The binder covers a largely helical surface of a HigA family addiction module antidote protein from Betaproteobacteria. Two stretches of the target chain form this surface, where aliphatic and aromatic side chains lie alongside several acidic residues and an arginine.

Target sequence: MNALNHPHPGLILREDVIVPLGLTVGDAVEKLGMSRTAFSRVINAKAGISPDLAIRLETAGISSARFWIALQAEYDLEKAKQHKQPKVARLMVKPALT

The starting design is an 87-residue minibinder: SDEELEEYLENLVTIARNPGGTRLIQLELKHGPETSDIPEPVRGAFERVLREVEESGIEDPEERADYIRRLVAKYGEELIREVRRRQ

In silico complex, binder last:
């Protein structure tokens, strides 16, 4: 369980889509055209929502592909911010003149 | 198509009627205007929901979320009826 402000999108898919729609994992993978193993990794937060899956969710009538991609990006960004980053210099260098 | 719109709305309403769908509904409203190619009638309904929530004066986060979810279900059902009349 992740303490981030942005929950893993796979958990949103499981808890806010699959469960409320009354779908089994078997029903979902059949409709989405993916393996049970790949889908299980996503809904157990072991893999992210790929662009391919985002497109399939849109085609299946669940939000838009851009929505799922945005959720994944927000999660990845927040998670990356939780570990130490190196010192980074600005890319724009101004002349010494004033 | 009307068939795709009806399916989208049926899924949306089913999720919105379930308290378990609360986070998805809030995220849809947060991201819809910026990131979504959501159907135009659905975009209009989301804008109406946001306006009504603001006008309600509800400040408690959980109460707002519940109200949002219920409004989404209400307007989604209205849109489903409209789509079905066209068929």
């Amino acid at each position: 369980m992740n303490a981030l402000n942005h929950p893993h999108p796979g958990l949103i898919l499981r808890e806010d889509v699959i469960v409320p729609l009354g779908l089994t994992v078997g029903d979902a993978v059949e409709k989405l055209g993916m393996s049970r193993t790949a889908f299980s990794r996503v809904i157990n937060a072991k893999a992210g929502i790929s662009p391919d899956l985002a497109i399939r969710l849109e085609t299946a009538g669940i939000s838009s592909a851009r929505f799922w991609i945005a959720l994944q990006a927000e999660y990845d960004l927040e998670k990356a911010k939780q570990h130490k980053q190196p010192k980074v210099a600005r890319l724009m260098v101004k002349p010494a003149l004033t | 198509s009307d068939e795709e719109l009806e399916e989208y709305l049926e899924n949306l309403v089913t999720i919105a009627r379930n308290p378990g769908g609360t986070r998805l509904i809030q995220l849809e409203l947060k991201h819809g205007p910026e990131t979504s190619d959501i159907p135009e009638p659905v975009r209009g309904a989301f804008e109406r929901v946001l306006r009504e929530v603001e006008e309600s004066g509800i400040e408690d986060p959980e109460e707002r979320a519940d109200y949002i979810r219920r409004l989404v279900a209400k307007y989604g059902e209205e849109l489903i009826r409209e789509v079905r009349r066209r068929q």

It meets the target through its first two helices and the adjoining loops. Each mutant is compared with the current lead, the best design up to that point. All structures and outcomes here are computed predictions, untested by experiment.

## Mutant 1: N11I/E28L/T35D

Swapped into the starting design, N11I/E28L/T35D greatly boosts predicted binding. In helix 1, Ile11 gives up a hydrogen bond to the backbone of target Gly61 and rests against Leu21, Gly61 and Ile62. In helix 2, Leu28 keeps target Phe67 but releases Ser63. In the loop, Asp35 adds a hydrogen bond to target Ser64 and a salt bridge to Arg66. Nonpolar burial and charge pairing may both contribute, and all three edits are carried forward.

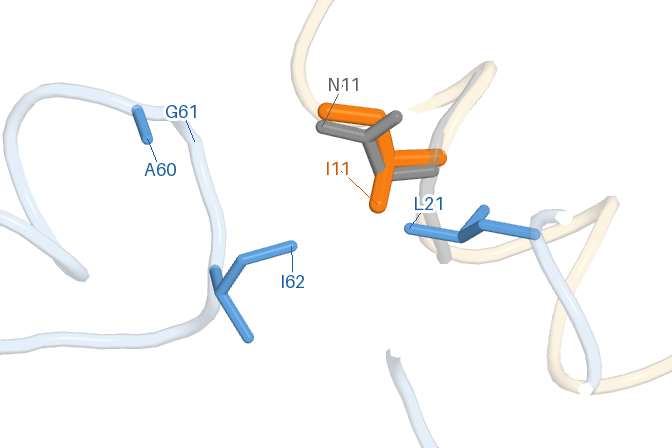
N11I beside target Leu21, Ala60, Gly61 and Ile62, with the old side chain gray, the new one orange and target residues blue. Here and below, any dashes link polar atoms that lie close in one sampled model; the description keeps to bonds found in a majority of the models.

## Mutant 2: L27A

Think of L27A as a roughly neutral edit for predicted binding. Leu27 in helix 2 touches target Ile12, Phe67 and Leu71, whereas alanine reaches only Phe67. A new salt bridge between binder Lys30 and target Glu74 may offset the loss. The current lead keeps leucine.

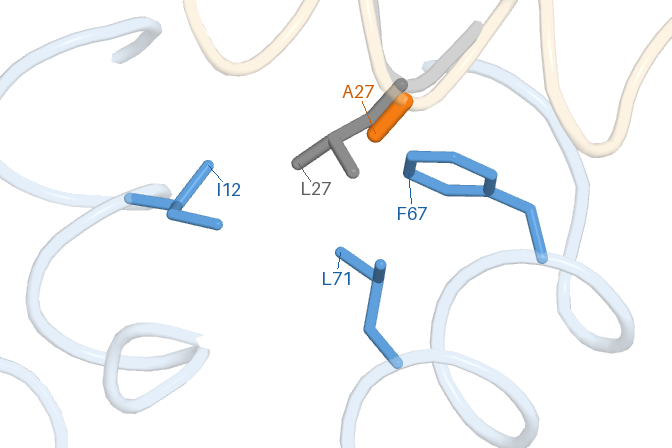
L27A with target Ile12, Phe67 and Leu71.

## Mutant 3: L24F

With L24F, the binder is predicted to hold the target more firmly. Leu24 in helix 2 contacts target Ile12, Asp16, Phe67 and Trp68. Phenylalanine loses Ile12 but adds Val17, Ile62 and Ser63, preserving the backbone hydrogen bond to Asp16. The larger ring seems to fill this mostly nonpolar site better, and the edit joins the current lead.

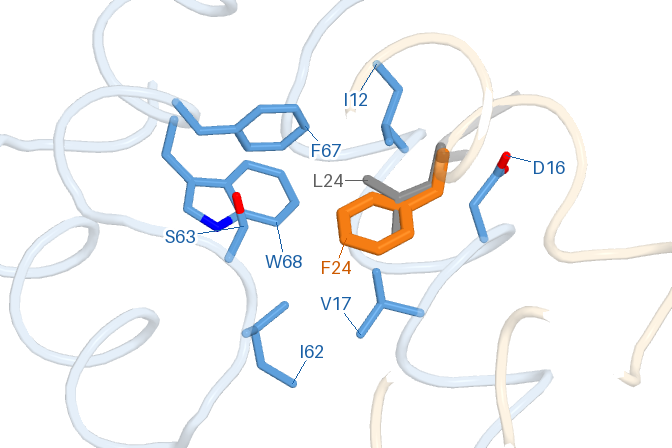
L24F among target Ile12, Asp16, Val17, Ile62, Ser63, Phe67 and Trp68.

## Mutant 4: Y8H

As a result of Y8H, computed affinity decreases. Tyr8 in helix 1 lies against target Gly61 and Ser63 and hydrogen-bonds to the Ser63 backbone. Histidine only grazes Gly61, probably because it is too short to reach where the tyrosine hydroxyl does.

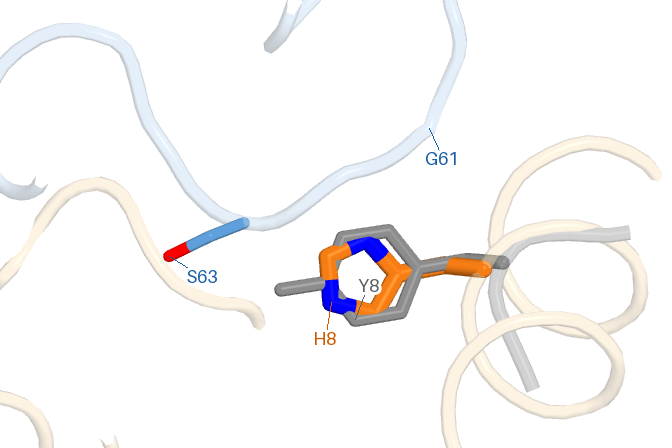
Y8H with target Gly61 and Ser63.

## Mutant 5: N18I

The N18I mutant is predicted to bind far less tightly than the current lead. Asn18, in the loop after helix 1, rests on target Pro20. The mutant has no reliable binding geometry, so contacts cannot explain the loss, although a β-branched residue may suit the loop poorly.

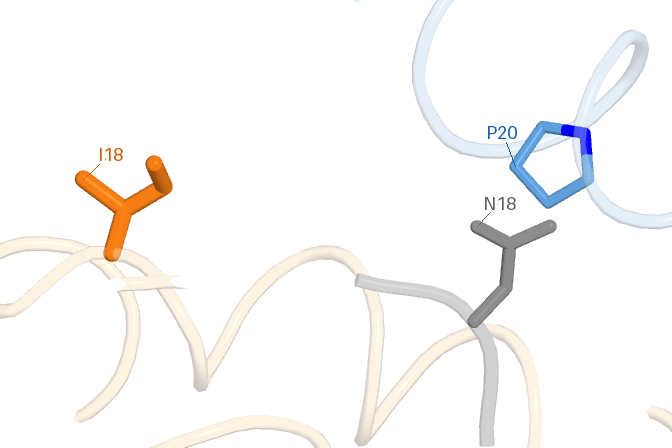
N18I laid onto the earlier design's pose, near target Pro20.

## Mutant 6: I11N/K30L/H31F

The prediction for I11N/K30L/H31F is affinity-reducing. Asn11 trades packing against target Gly61 for a hydrogen bond to the Ala60 backbone. In helix 2, position 30 stays marginal, while Phe31 keeps target Phe67 and adds Ala70. Restoring a polar residue beside target Leu21 and Ile62 may be costly, but its effect is not isolated.

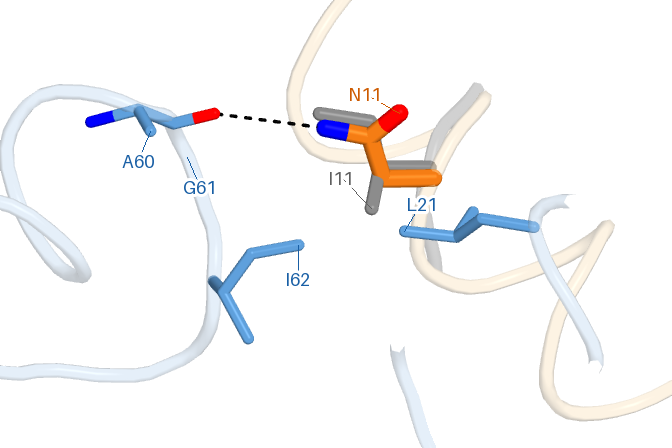
I11N with target Leu21, Ala60, Gly61 and Ile62.

## Mutant 7: I11Q/I15Q/I38Q

Introduced into the current lead, I11Q/I15Q/I38Q severely impairs predicted binding. Ile11 and Ile15 of helix 1 together cover target Val17, Leu21 and Ile62, while loop residue Ile38 skims target Ser63 and Ser64. The mutant cannot be placed with confidence. Polar amides plausibly make poor partners for the nonpolar patch, though no single edit can be blamed.

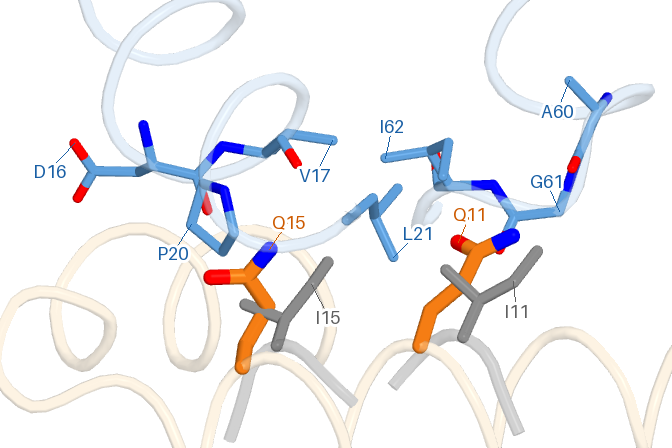
I11Q and I15Q laid onto the earlier design's pose, near target Val17, Leu21, Gly61 and Ile62.

## Mutant 8: T14Y

Think of T14Y as a large downgrade to predicted binding. Either residue at this helix 1 position touches target Leu21. With tyrosine, however, binder Ile15 loses target Val17 and Leu21, and binder Asn18 loses target Pro20. The bulky ring appears to prop its neighbors away from the surface.

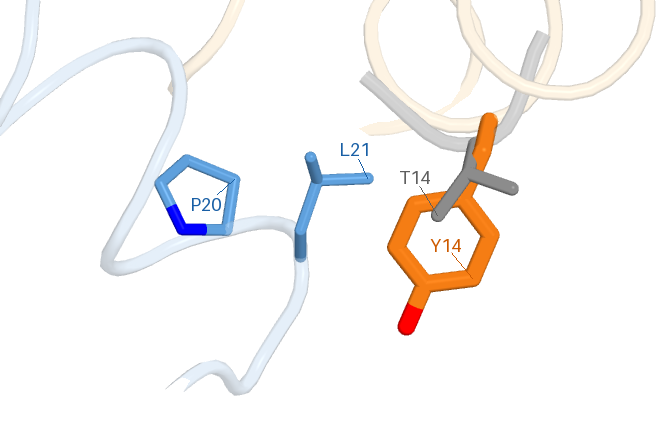
T14Y with target Pro20 and Leu21.

## Mutant 9: F24R

With F24R, the binder is expected to hold the target far less firmly. Phe24 sits among target Val17, Ile62, Phe67 and Trp68, and no dependable arrangement emerges for arginine. Burying a charge there is probably too costly, even with target Asp16 nearby.

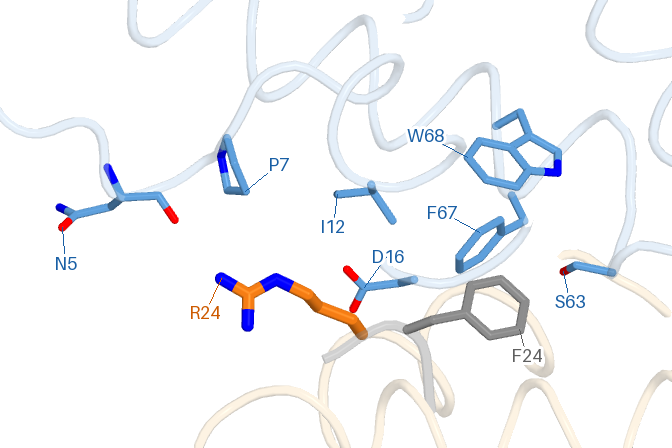
F24R laid onto the earlier design's pose, near target Ile12, Asp16, Phe67 and Trp68.

## Mutant 10: N18W

As a result of N18W, predicted affinity falls sharply. The modelled complex is too uncertain to show what replaces the contact between binder Asn18 and target Pro20. Two differently shaped hydrophobic residues have now fared badly here, suggesting that the loop depends on asparagine's compact polar group or its backbone preferences.

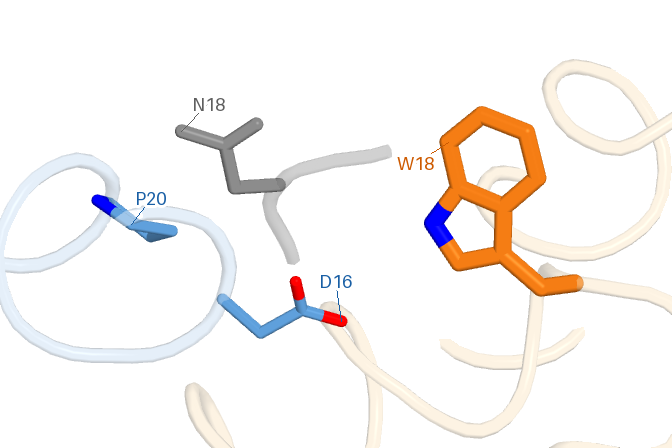
N18W laid onto the earlier design's pose, near target Asp16 and Pro20.

## Mutant 11: G20K

The G20K mutant is predicted to bind more tightly than the current lead. Gly20, near the start of helix 2, only brushes target Glu15, Asp16 and Pro20. Lysine adds an equally faint contact with Val19, and binder Phe24 gains target Ile12. A positive charge near two acids, or a steadier helix, might help, but the contacts do not settle the cause. The edit is carried forward.

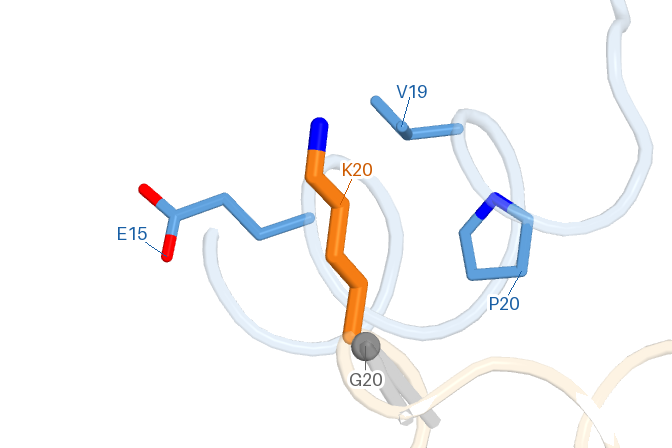
G20K with target Glu15, Val19 and Pro20.

## Mutant 12: D35H

The computed verdict on D35H is affinity-reducing. Histidine still leans on target Arg66 but lacks aspartate's salt bridge to it and the hydrogen bond to Ser64. Binder Tyr8 also loses its hydrogen bond to target Ser63. The carboxylate therefore seems to supply something that packing alone does not.

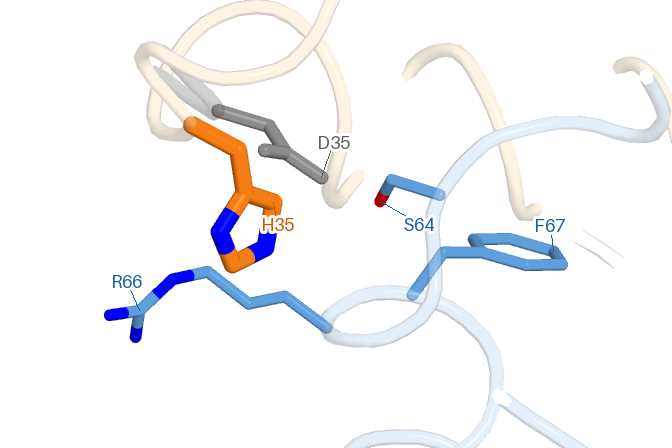
D35H with target Ser64, Arg66 and Phe67.

## Mutant 13: Y8L

Swapped into the current lead, Y8L strongly impairs modelled binding. Leucine has no side-chain group to bond to the backbone of target Ser63, and it scarcely reaches Gly61. Binder Arg23 and Phe24 also lose target Ile12. As with histidine, the likely deficit is tyrosine's combination of a long aromatic side chain and a polar tip.

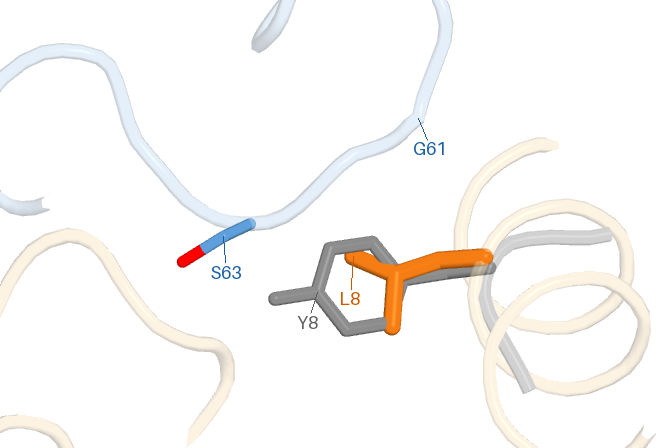
Y8L with target Gly61 and Ser63.

## Mutant 14: Y8R/D35S/I38L

Think of Y8R/D35S/I38L as a downgrade to predicted binding. Arg8 keeps target Gly61 and hydrogen-bonds to the backbone of Glu58 instead of Ser63. Neither Ser35 nor Leu38 makes a lasting contact, and binder Asp37 loses its salt bridge to target Arg66. Both loop salt bridges are thus gone, which may matter, although the edits cannot be weighed separately.

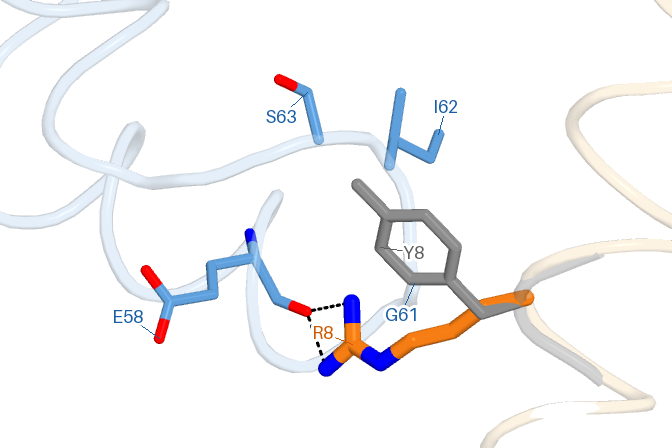
Y8R with target Glu58, Gly61, Ile62 and Ser63.

## Mutant 15: F24M/H31N/D35Y

With F24M/H31N/D35Y, the binder's predicted hold on the target is much weaker. Met24 retains target Asp16, Phe67 and Trp68 but loses Ile12, Val17, Ile62 and Ser63. Asn31 lets go of target Phe67. Tyr35 exchanges the salt bridge to target Arg66 for backbone hydrogen bonds and contact with Ala70. Thinner packing and the missing charge pair could both contribute.

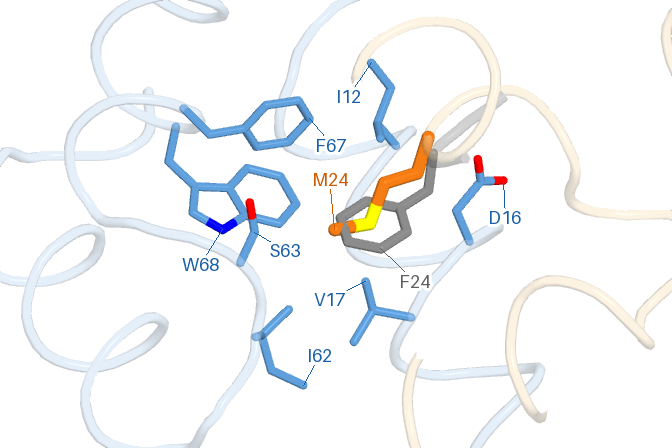
F24M among target Ile12, Asp16, Val17, Ile62, Ser63, Phe67 and Trp68.

## Mutant 16: G21R/H31V/D35T

As a result of G21R/H31V/D35T, computed affinity drops steeply. In the current lead, Gly21 of helix 2 lies close to target Asp16 and Pro20, His31 touches target Phe67, and Asp35 pairs with target Arg66. The mutant yields no trustworthy complex, so crowding at position 21 and loss of the loop charge remain conjectures.

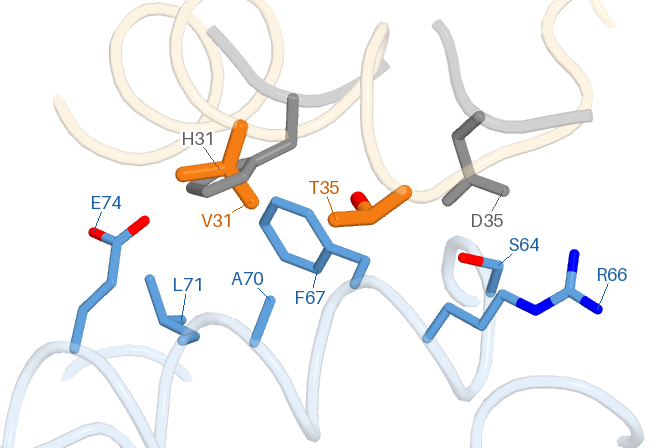
D35T and H31V with target Ser64, Arg66, Phe67, Ala70, Leu71 and Glu74.

## Mutant 17: I38N

The I38N mutant is expected to bind less tightly than the current lead. Ile38 makes only glancing contact with target Ser63 and Ser64, and asparagine makes none that persists. Yet binder Tyr8 loses its packing against target Gly61 and its hydrogen bond to Ser63, while binder Ile11 loses target Ile62. Ile38 may act indirectly, by bracing helix 1.

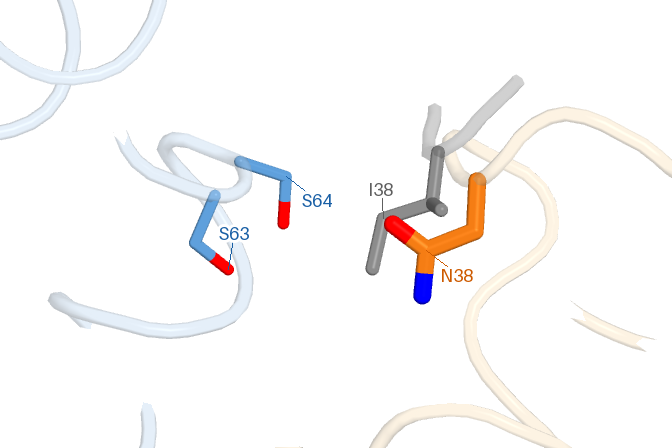
I38N with target Ser63 and Ser64.

## Mutant 18: R23G

R23G is predicted to be affinity-reducing. Arg23 in helix 2 lies against target Ile12 and forms salt bridges with Glu15 and Asp16. Glycine keeps only the backbone hydrogen bond to Asp16. Binder Thr22 picks up contacts with both acids, apparently too little to replace the charge pairing.

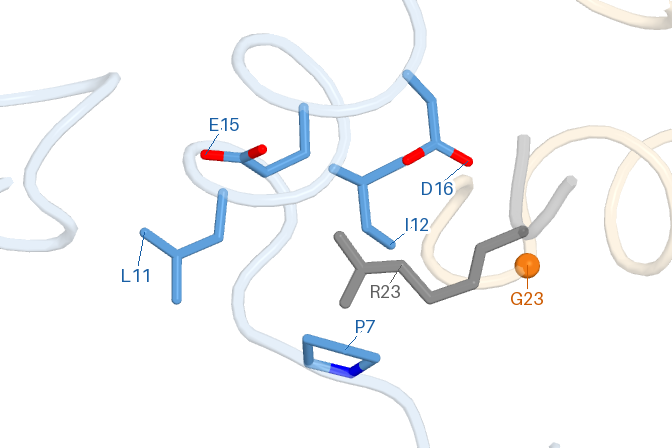
R23G with target Pro7, Leu11, Ile12, Glu15 and Asp16.

## Mutant 19: I15K

Placed in the current lead, I15K greatly impairs predicted binding. Ile15 covers target Val17 and Leu21, whereas the lysine mutant finds no convincing placement. These nonpolar partners would presumably offer nothing to repay stripping water from a charged amine.

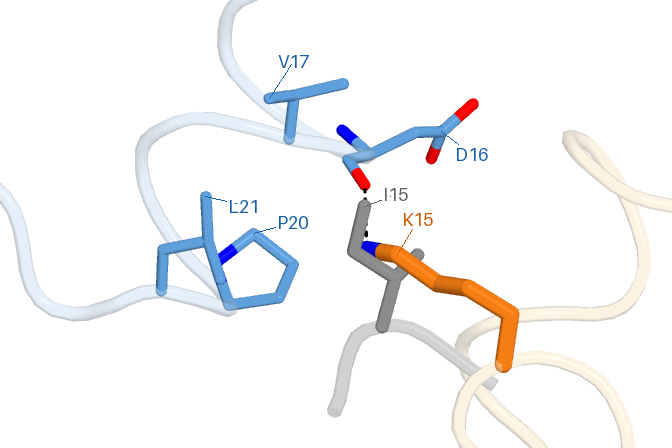
I15K with target Asp16, Val17, Pro20 and Leu21.

## What the target asks of a binder

The best design overall is mutant 11, which carries N11I/G20K/L24F/E28L/T35D. It is predicted to bind far better than the starting design, and its interface is modelled with confidence.

Final sequence: SDEELEEYLEILVTIARNPKGTRFIQLLLKHGPEDSDIPEPVRGAFERVLREVEESGIEDPEERADYIRRLVAKYGEELIREVRRRQ

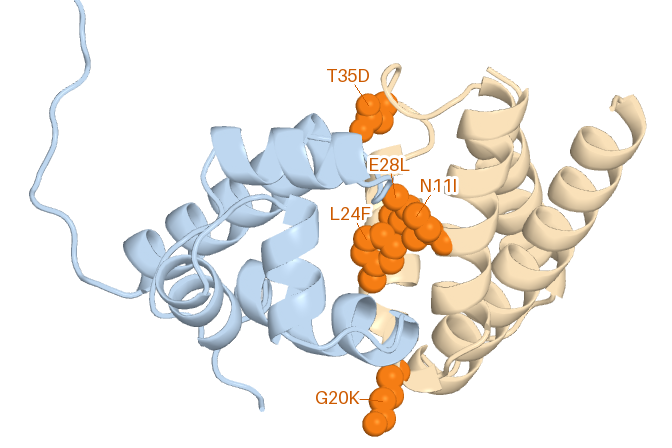
The whole final complex, with the target pale blue, the binder pale orange and side chains that differ from the start as orange spheres.

The predictions favor a nonpolar center. Phenylalanine at binder position 24 spans target Ile12, Val17, Ile62, Phe67 and Trp68, and does better than leucine. Binder Ile11 and Ile15, with a compact Thr14, cover the patch around target Leu21. Binder Leu27, Leu28 and His31 gather around target Phe67, although position 27 tolerates alanine. Ile11 and Leu28 are supported only as part of a combined change.

Around this center, the predictions favor matched polar groups: tyrosine at binder position 8 for the backbone of target Ser63, arginine at 23 for target Glu15 and Asp16, and aspartate at 35, alongside Asp37, for target Arg66. Positions with little direct contact also count, with asparagine preferred at 18, lysine at 20 and isoleucine at 38 among the residues tried.

The changes to avoid, on these predictions, are a positive charge at binder position 15 or 24, a bulky ring at 14, large hydrophobic residues at 18, shorter substitutes for Tyr8, and removal of the charged side chains at 23 and 35.